Designing a minibinder for a DUF7352 domain

A phenylalanine on a loop of the target, with two helices of the binder gathered around its ring, is the landmark of this site. The target is a DUF7352 domain-containing protein from Desulfogranum, and the binder has 77 residues. Every structure here is computed, as is every gain, loss or tie; none is measured.

Target sequence: MKTIRKYHLQPNKHQTIKLPTGSRILGVDAKGEDTPVLWALVDPEKDTELKSLALYATGTELPDDPGHYLGSFQLFDGTLEFHAFEEQTLSTQE

Starting binder: DEEEEKIRKLKKEKRKLLRELRRMRRELKLSRKIKKNMIFALSVIREMMEESKSVKTLRSLKNILKAIIKWVIKASQ

Predicted structure:
Amino acid sequence: MKTIRKYHLQPNKHQTIKLPTGSRILGVDAKGEDTPVLWALVDPEKDTELKSLALYATGTELPDDPGHYLGSFQLFDGTLEFHAFEEQTLSTQE
Amino acid sequence: DEEEEKIRKLKKEKRKLLRELRRMRRELKLSRKIKKNMIFALSVIREMMEESKSVKTLRSLKNILKAIIKWVIKASQ
């Protein structure tokens, strides 16, 4: 049975989070009083795995392939806007 | 009636004090949120500056820091 869980983002440009295998990251936000968060659709009975993600600020240079986009959140009424990307593990090639 | 008037004035003062307390609580919550957001933002920006070799990125991050400081000063007035 799946549910939606909240995960607090760490104050790091690059970070990992532990999610049940097969989880779907739904997005990120910074609404309310809490630190920035990530929302995921998870099956809590599955074993966990590490997901890698990175934050980038609007107006800065990103790598050519930053990974899968997760969304954005604002701090200080939009003065700072972070964009989160899931760093992808490349499939084994022939 | 003089006693009823005193009670009415005390109730009015009570309501005024309660409104002031609610205002102060809102200001304290805002201050804590600003502090948490500053800790988060400065930590991430510091890592970005340490990692970057791009003049454009370093300039953008510097300008963002200046804007954050200005925003925080304004919000605390």

All mutations are in the binder. Each mutant is made from the running best, initially the starting design, and compared with it.

What do Phe40→Met, Val44→Leu, Glu47→Asn and Val72→Ile do to complex formation? It is predicted to be strongly disfavoured. In helix 2, methionine loses the ring's contacts with target Leu9, Leu55, Phe73 and Phe82, while asparagine gives up hydrogen bonds to target Asn12 and Lys13. Leu44 and Ile72 keep their predecessors' partners, so positions 40 and 47 are the likelier causes.

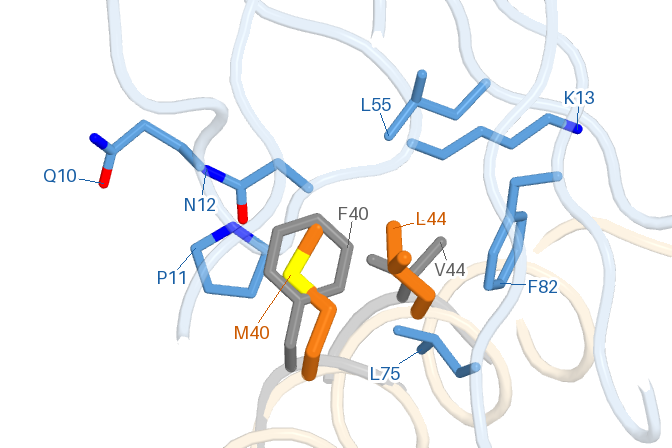
Phe40→Met and Val44→Leu near target Pro11, Leu55 and Phe82, with old side chains gray, new ones orange and target residues blue. The close-ups each come from a single predicted structure, whose polar contacts are dashed; only those that persist from model to model count as bonds in the text.

Would Ile68→Val compromise the binder's hold? Unlikely; the predicted hold stays about the same. The shorter side chain in helix 3 loses target Leu80 but still meets Phe76, suggesting that the Leu80 contact is dispensable here.

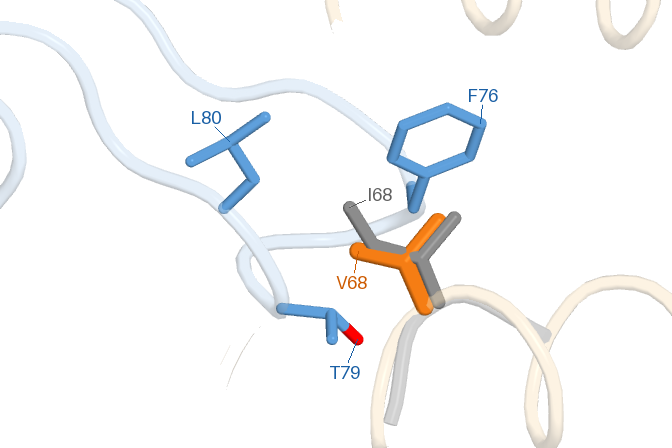
Ile68→Val with target Phe76, Thr79 and Leu80.

Do Lys33→Glu, Ala41→Pro, Val44→Asn and Ile68→Val strengthen, weaken or preserve binding? They weaken it greatly, by this estimate, and no reliable complex emerges. Proline may distort helix 2 where Ala41 meets target Phe76, and asparagine brings a polar group to valine's place against target Leu55 and Phe82. Either could be responsible.

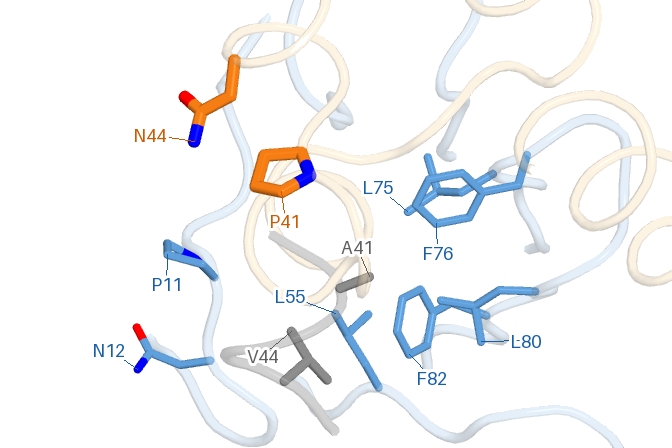
Val44→Asn and Ala41→Pro laid onto the earlier pose, near target Leu55, Phe76 and Phe82.

How does complex formation respond to Lys33→Arg, Phe40→Tyr, Glu51→Gln and Ile68→Val? The prediction is far worse, with no dependable placement of the binder. Tyrosine adds a hydroxyl to a ring surrounded by mostly nonpolar target residues, and glutamine removes the charge that pairs with target Lys13. Both are plausible costs, but neither is isolated.

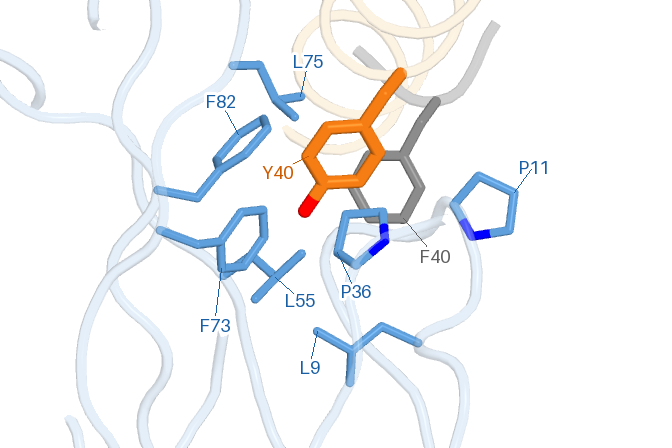
Phe40→Tyr laid onto the earlier pose, among target Leu9, Pro36, Leu55 and Phe73.

Is Lys36→Leu likely to loosen the hold? No, it probably stays the same. The lysine in helix 2 only grazes target Glu33, and leucine rests against Asp34 instead. A nonpolar contact with this acidic edge apparently adds little.

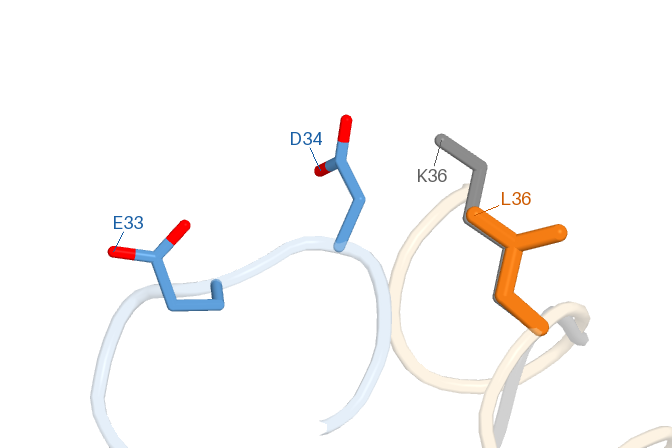
Lys36→Leu beside target Glu33 and Asp34.

What is your best estimate for Ala67→Lys? Binding is predicted to be preserved. Both side chains merely brush target Thr79 from helix 3, so there seems to be room for a long, charged residue but little for it to grip.

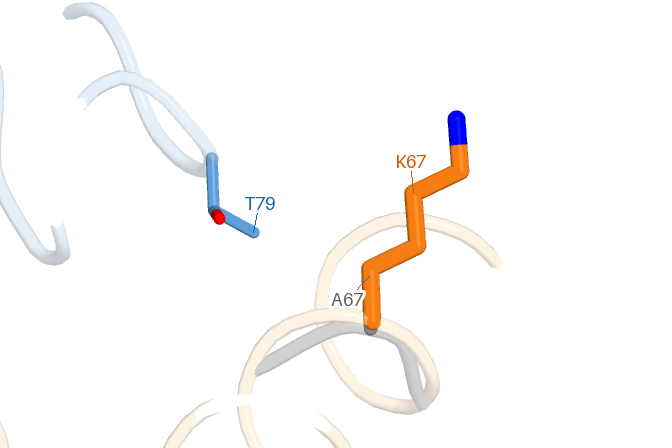
Ala67→Lys near target Thr79.

Will Met38→Leu, Val44→Met, Glu51→His and Ser60→Leu shift complex formation? They are predicted to leave it about unchanged. Leu38 and Met44 retain their hydrophobic partners, while Leu60 trades a hydrogen bond to target Gly59 for packing. His51 loses the links to target Lys13 and His14, though a new salt bridge from binder Arg32 to target Asp34 may compensate.

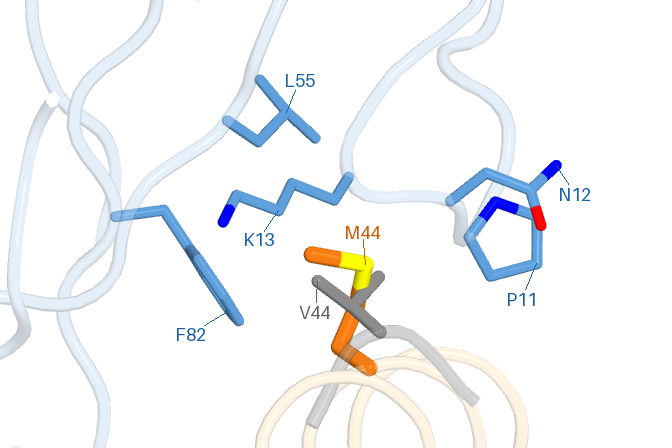
Val44→Met among target Pro11, Asn12, Leu55 and Phe82.

Would Lys29→Phe, Lys36→Asn, Phe40→Met and Ile64→Arg compromise the hold? Yes, the model suggests so. Phe29 and Asn36 gain contacts around target Asp34, but Met40 again misses target Leu55 and Phe73. Arg64 exchanges packing against target Leu80 for a hydrogen bond to the Thr79 backbone. The new peripheral contacts seem poor payment for lost hydrophobic ones.

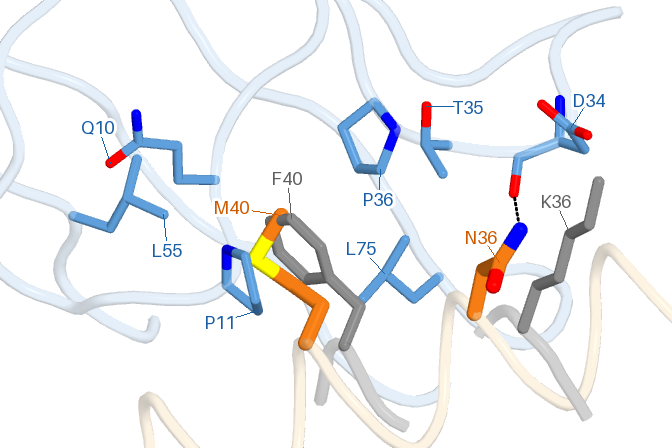
Phe40→Met and Lys36→Asn with target Pro11, Asp34, Thr35 and Leu55.

Where do Phe40→Lys, Val44→Asp, Glu47→Ala and Glu51→Leu take binding? Sharply down, by this estimate, with no credible bound arrangement. Charges replace the two side chains covering target Leu55 and Phe82, while nonpolar groups replace two hydrogen-bonding glutamates. Reversing the chemistry along helix 2 probably mismatches both surfaces.

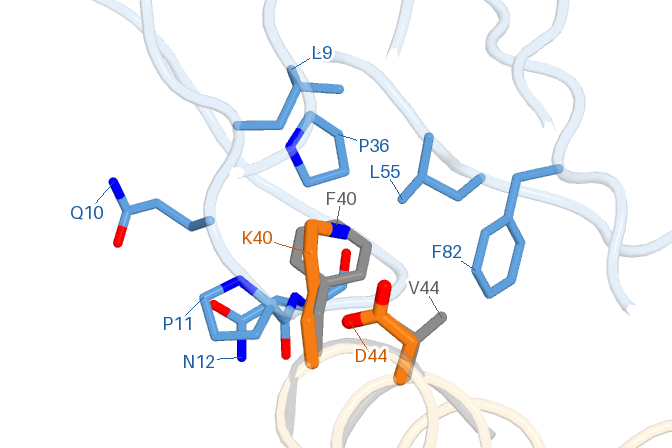
Phe40→Lys and Val44→Asp laid onto the earlier pose, near target Pro11, Leu55 and Phe82.

What does Ser60→Thr do to complex formation? It is predicted to be favoured, and this mutant becomes the running best. Serine in helix 3 hydrogen-bonds to the backbone of target Gly59, whereas threonine lies against both Gly59 and the target's own Thr60. Its extra methyl group plausibly improves the fit while leaving a hydroxyl available. Elsewhere, binder Met48 reaches target Leu55, and binder Trp71 gains a hydrogen bond to target Asp77.

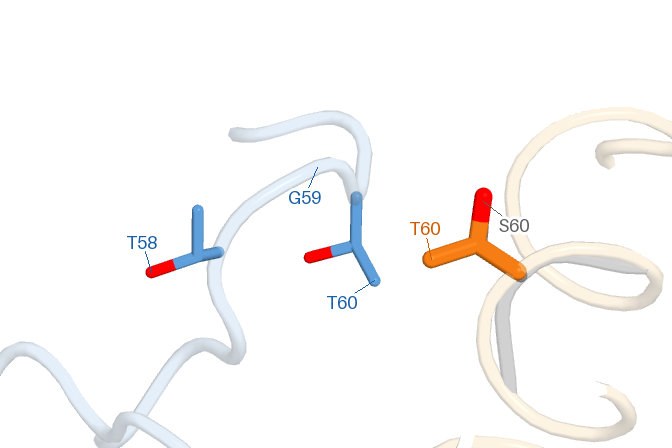
Ser60→Thr beside target Thr58, Gly59 and Thr60.

Might Ser43→Pro, Ile45→Val, Ala67→Lys and Ile68→Asn loosen the hold? Yes, they likely compromise it. Proline loses serine's hydrogen bond to the target Pro11 backbone and may strain helix 2. Val45 and Asn68 both give up packing against target Leu80, although Asn68 hydrogen-bonds to target Thr79. Lys67 was tolerated alone earlier, so suspicion falls on the others.

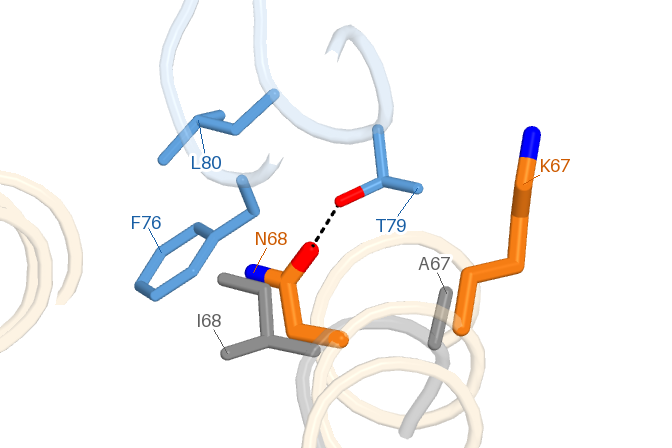
Ile68→Asn and Ala67→Lys near target Phe76, Thr79 and Leu80.

Does Glu47→Leu strengthen, weaken or preserve binding? It weakens it greatly, by this estimate. Glutamate hydrogen-bonds to target Asn12 and the Lys13 backbone, while leucine can only lean on Lys13. Binder Ser43 also loses its hydrogen bond, and binder Met48 leaves target Leu55 and Phe82. This polar loop appears to need a polar partner to keep the helix seated.

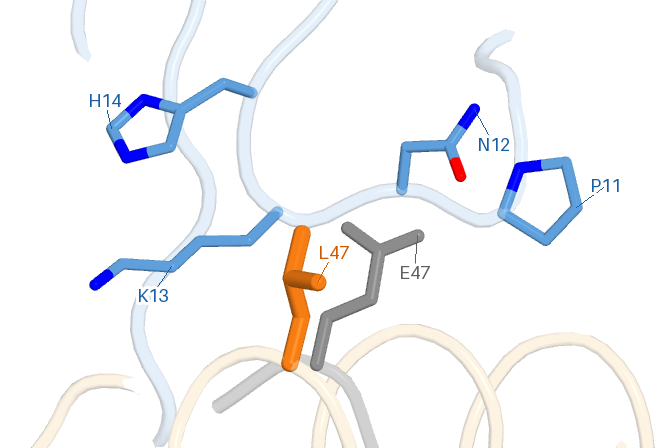
Glu47→Leu with target Pro11, Asn12, Lys13 and His14.

How does complex formation fare with Lys36→Tyr? It is predicted to be disfavoured. Neither residue touches the target consistently in this comparison, and the contacts offer no clear explanation. Lost charge alone is an unconvincing reason, since leucine was tolerated.

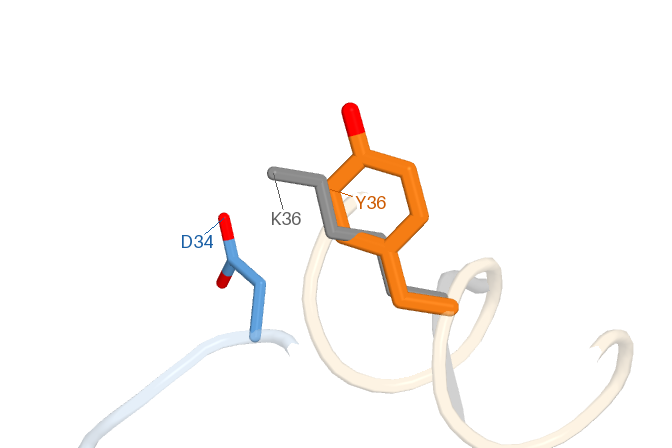
Lys36→Tyr near target Asp34.

Would Ile64→Leu compromise the hold? Unlikely; it is expected to stay about the same. Both isomers reach target Leu80 from helix 3, so this hydrophobic contact seems indifferent to where the side chain branches.

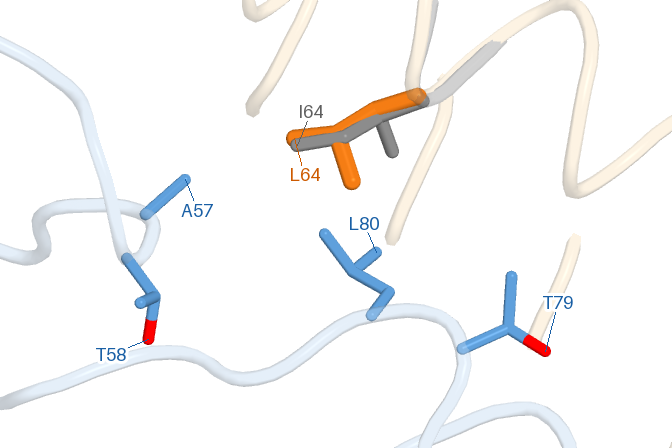
Ile64→Leu with target Ala57, Thr79 and Leu80.

What would you estimate for Asp1→Asn, Lys6→Glu, Asn37→Gln and Trp71→Tyr? They strengthen predicted binding, and all four pass into the new running best. Gln37 in helix 2 keeps its contacts with target Leu75 and Phe76 and adds a hydrogen bond to the Phe76 backbone. Tyr71 in helix 3 loses tryptophan's bond to that backbone but retains the packing on Phe76 and the hydrogen bond to target Asp77. Positions 1 and 6 make no lasting target contact. The rearrangement around target Phe76 may explain the gain, though no single mutation can be credited.

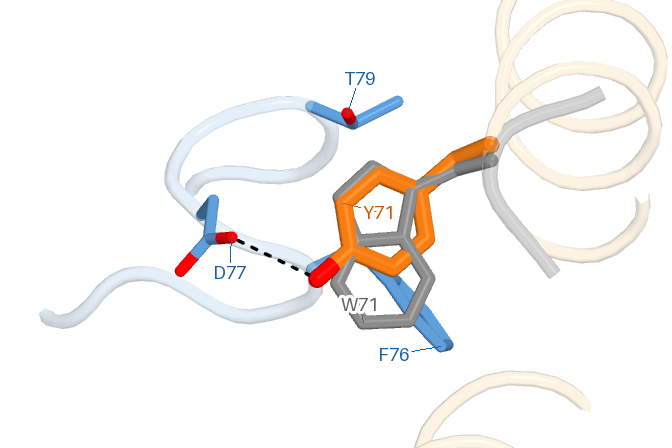
Trp71→Tyr beside target Phe76, Asp77 and Thr79.

Does Met38→Leu alter complex formation? It is predicted to leave it essentially unaffected. Either side chain sits against target Phe76, which suggests that a nonpolar surface of about this size is enough.

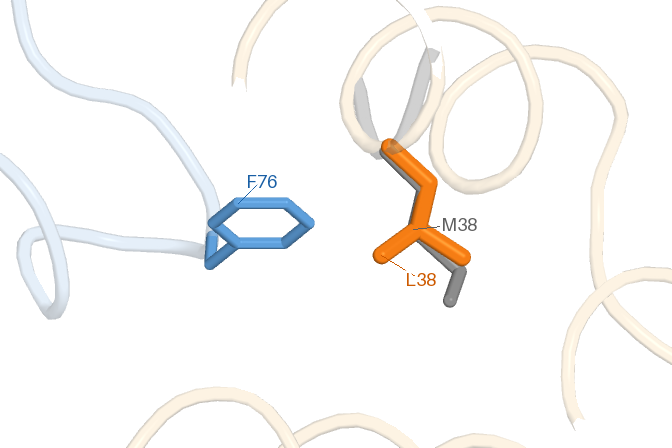
Met38→Leu against target Phe76.

Are Lys36→Gln, Met48→Gln, Thr60→Gly and Leu61→Tyr likely to compromise the hold? Yes, severely, according to the prediction. Gln36 gives up a salt bridge to target Asp34 present in the running best. Gln48 hydrogen-bonds to target Lys13 but leaves Tyr56 and Ala57, and although Tyr61 reaches that alanine, Gly60 scarcely meets the target loop. Binder Glu51 also loses its polar links, so the damage is probably shared.

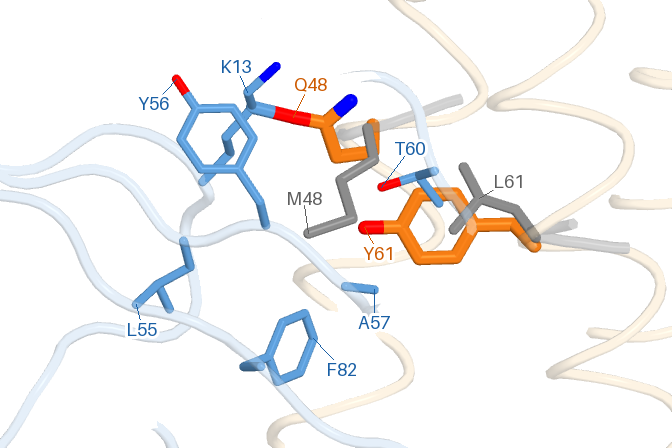
Met48→Gln and Leu61→Tyr near target Lys13, Tyr56, Ala57 and Thr60.

Does Glu47→Ser strengthen, weaken or preserve binding? It preserves it, by this estimate. Serine loses the hydrogen bond to target Asn12 but still touches that residue and bonds to the Lys13 backbone. Set beside leucine, this suggests that the backbone bond matters more than charge or length.

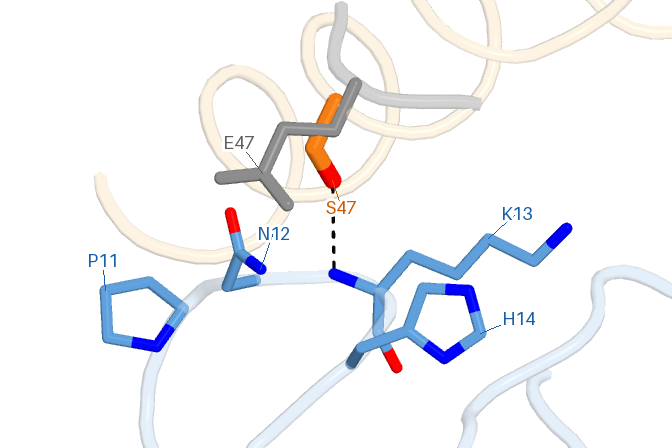
Glu47→Ser with target Asn12, Lys13 and His14.

The best design overall carries Asp1→Asn, Lys6→Glu, Asn37→Gln, Ser60→Thr and Trp71→Tyr. It is predicted to bind far better than the start, with a confidently modelled interface.

Final binder: NEEEEEIRKLKKEKRKLLRELRRMRRELKLSRKIKKQMIFALSVIREMMEESKSVKTLRTLKNILKAIIKYVIKASQ

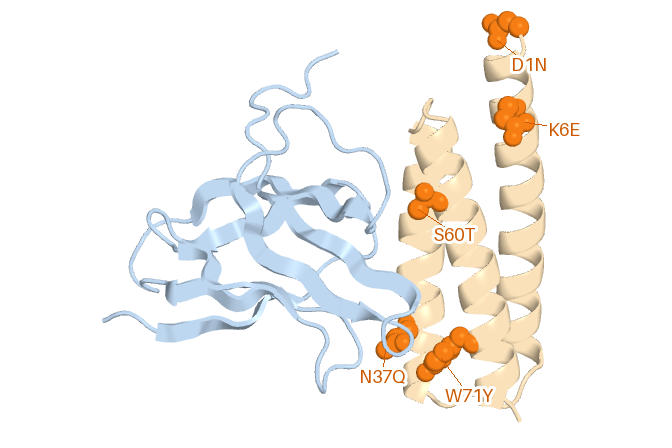
The final complex, with the target pale blue, the binder pale orange and the side chains that differ from the start as orange spheres.

The predictions favour a binder that covers two hydrophobic areas. At the patch formed by target Pro11, Leu55, Phe73 and Phe82, they favour phenylalanine at binder position 40 and a nonpolar residue at 44, with Met48 alongside. Every mutant replacing Phe40 fares worse, though all carry other mutations. Around target Phe76 and Leu80, they favour nonpolar side chains at binder positions 38, 41, 64 and 68, with some freedom of shape, and Gln37 and Tyr71 hydrogen-bonding to the Phe76 loop.

At the edges, the predictions favour hydrogen bonds to the target backbone: binder Ser43 to Pro11, glutamate or serine at 47 to Lys13, and binder Thr60 to Gly59. They argue most directly against leucine at 47 and tyrosine at 36. Less certainly, since the mutations come in groups, they discourage proline within helix 2 and polar or charged replacements at 40, 44 and 48.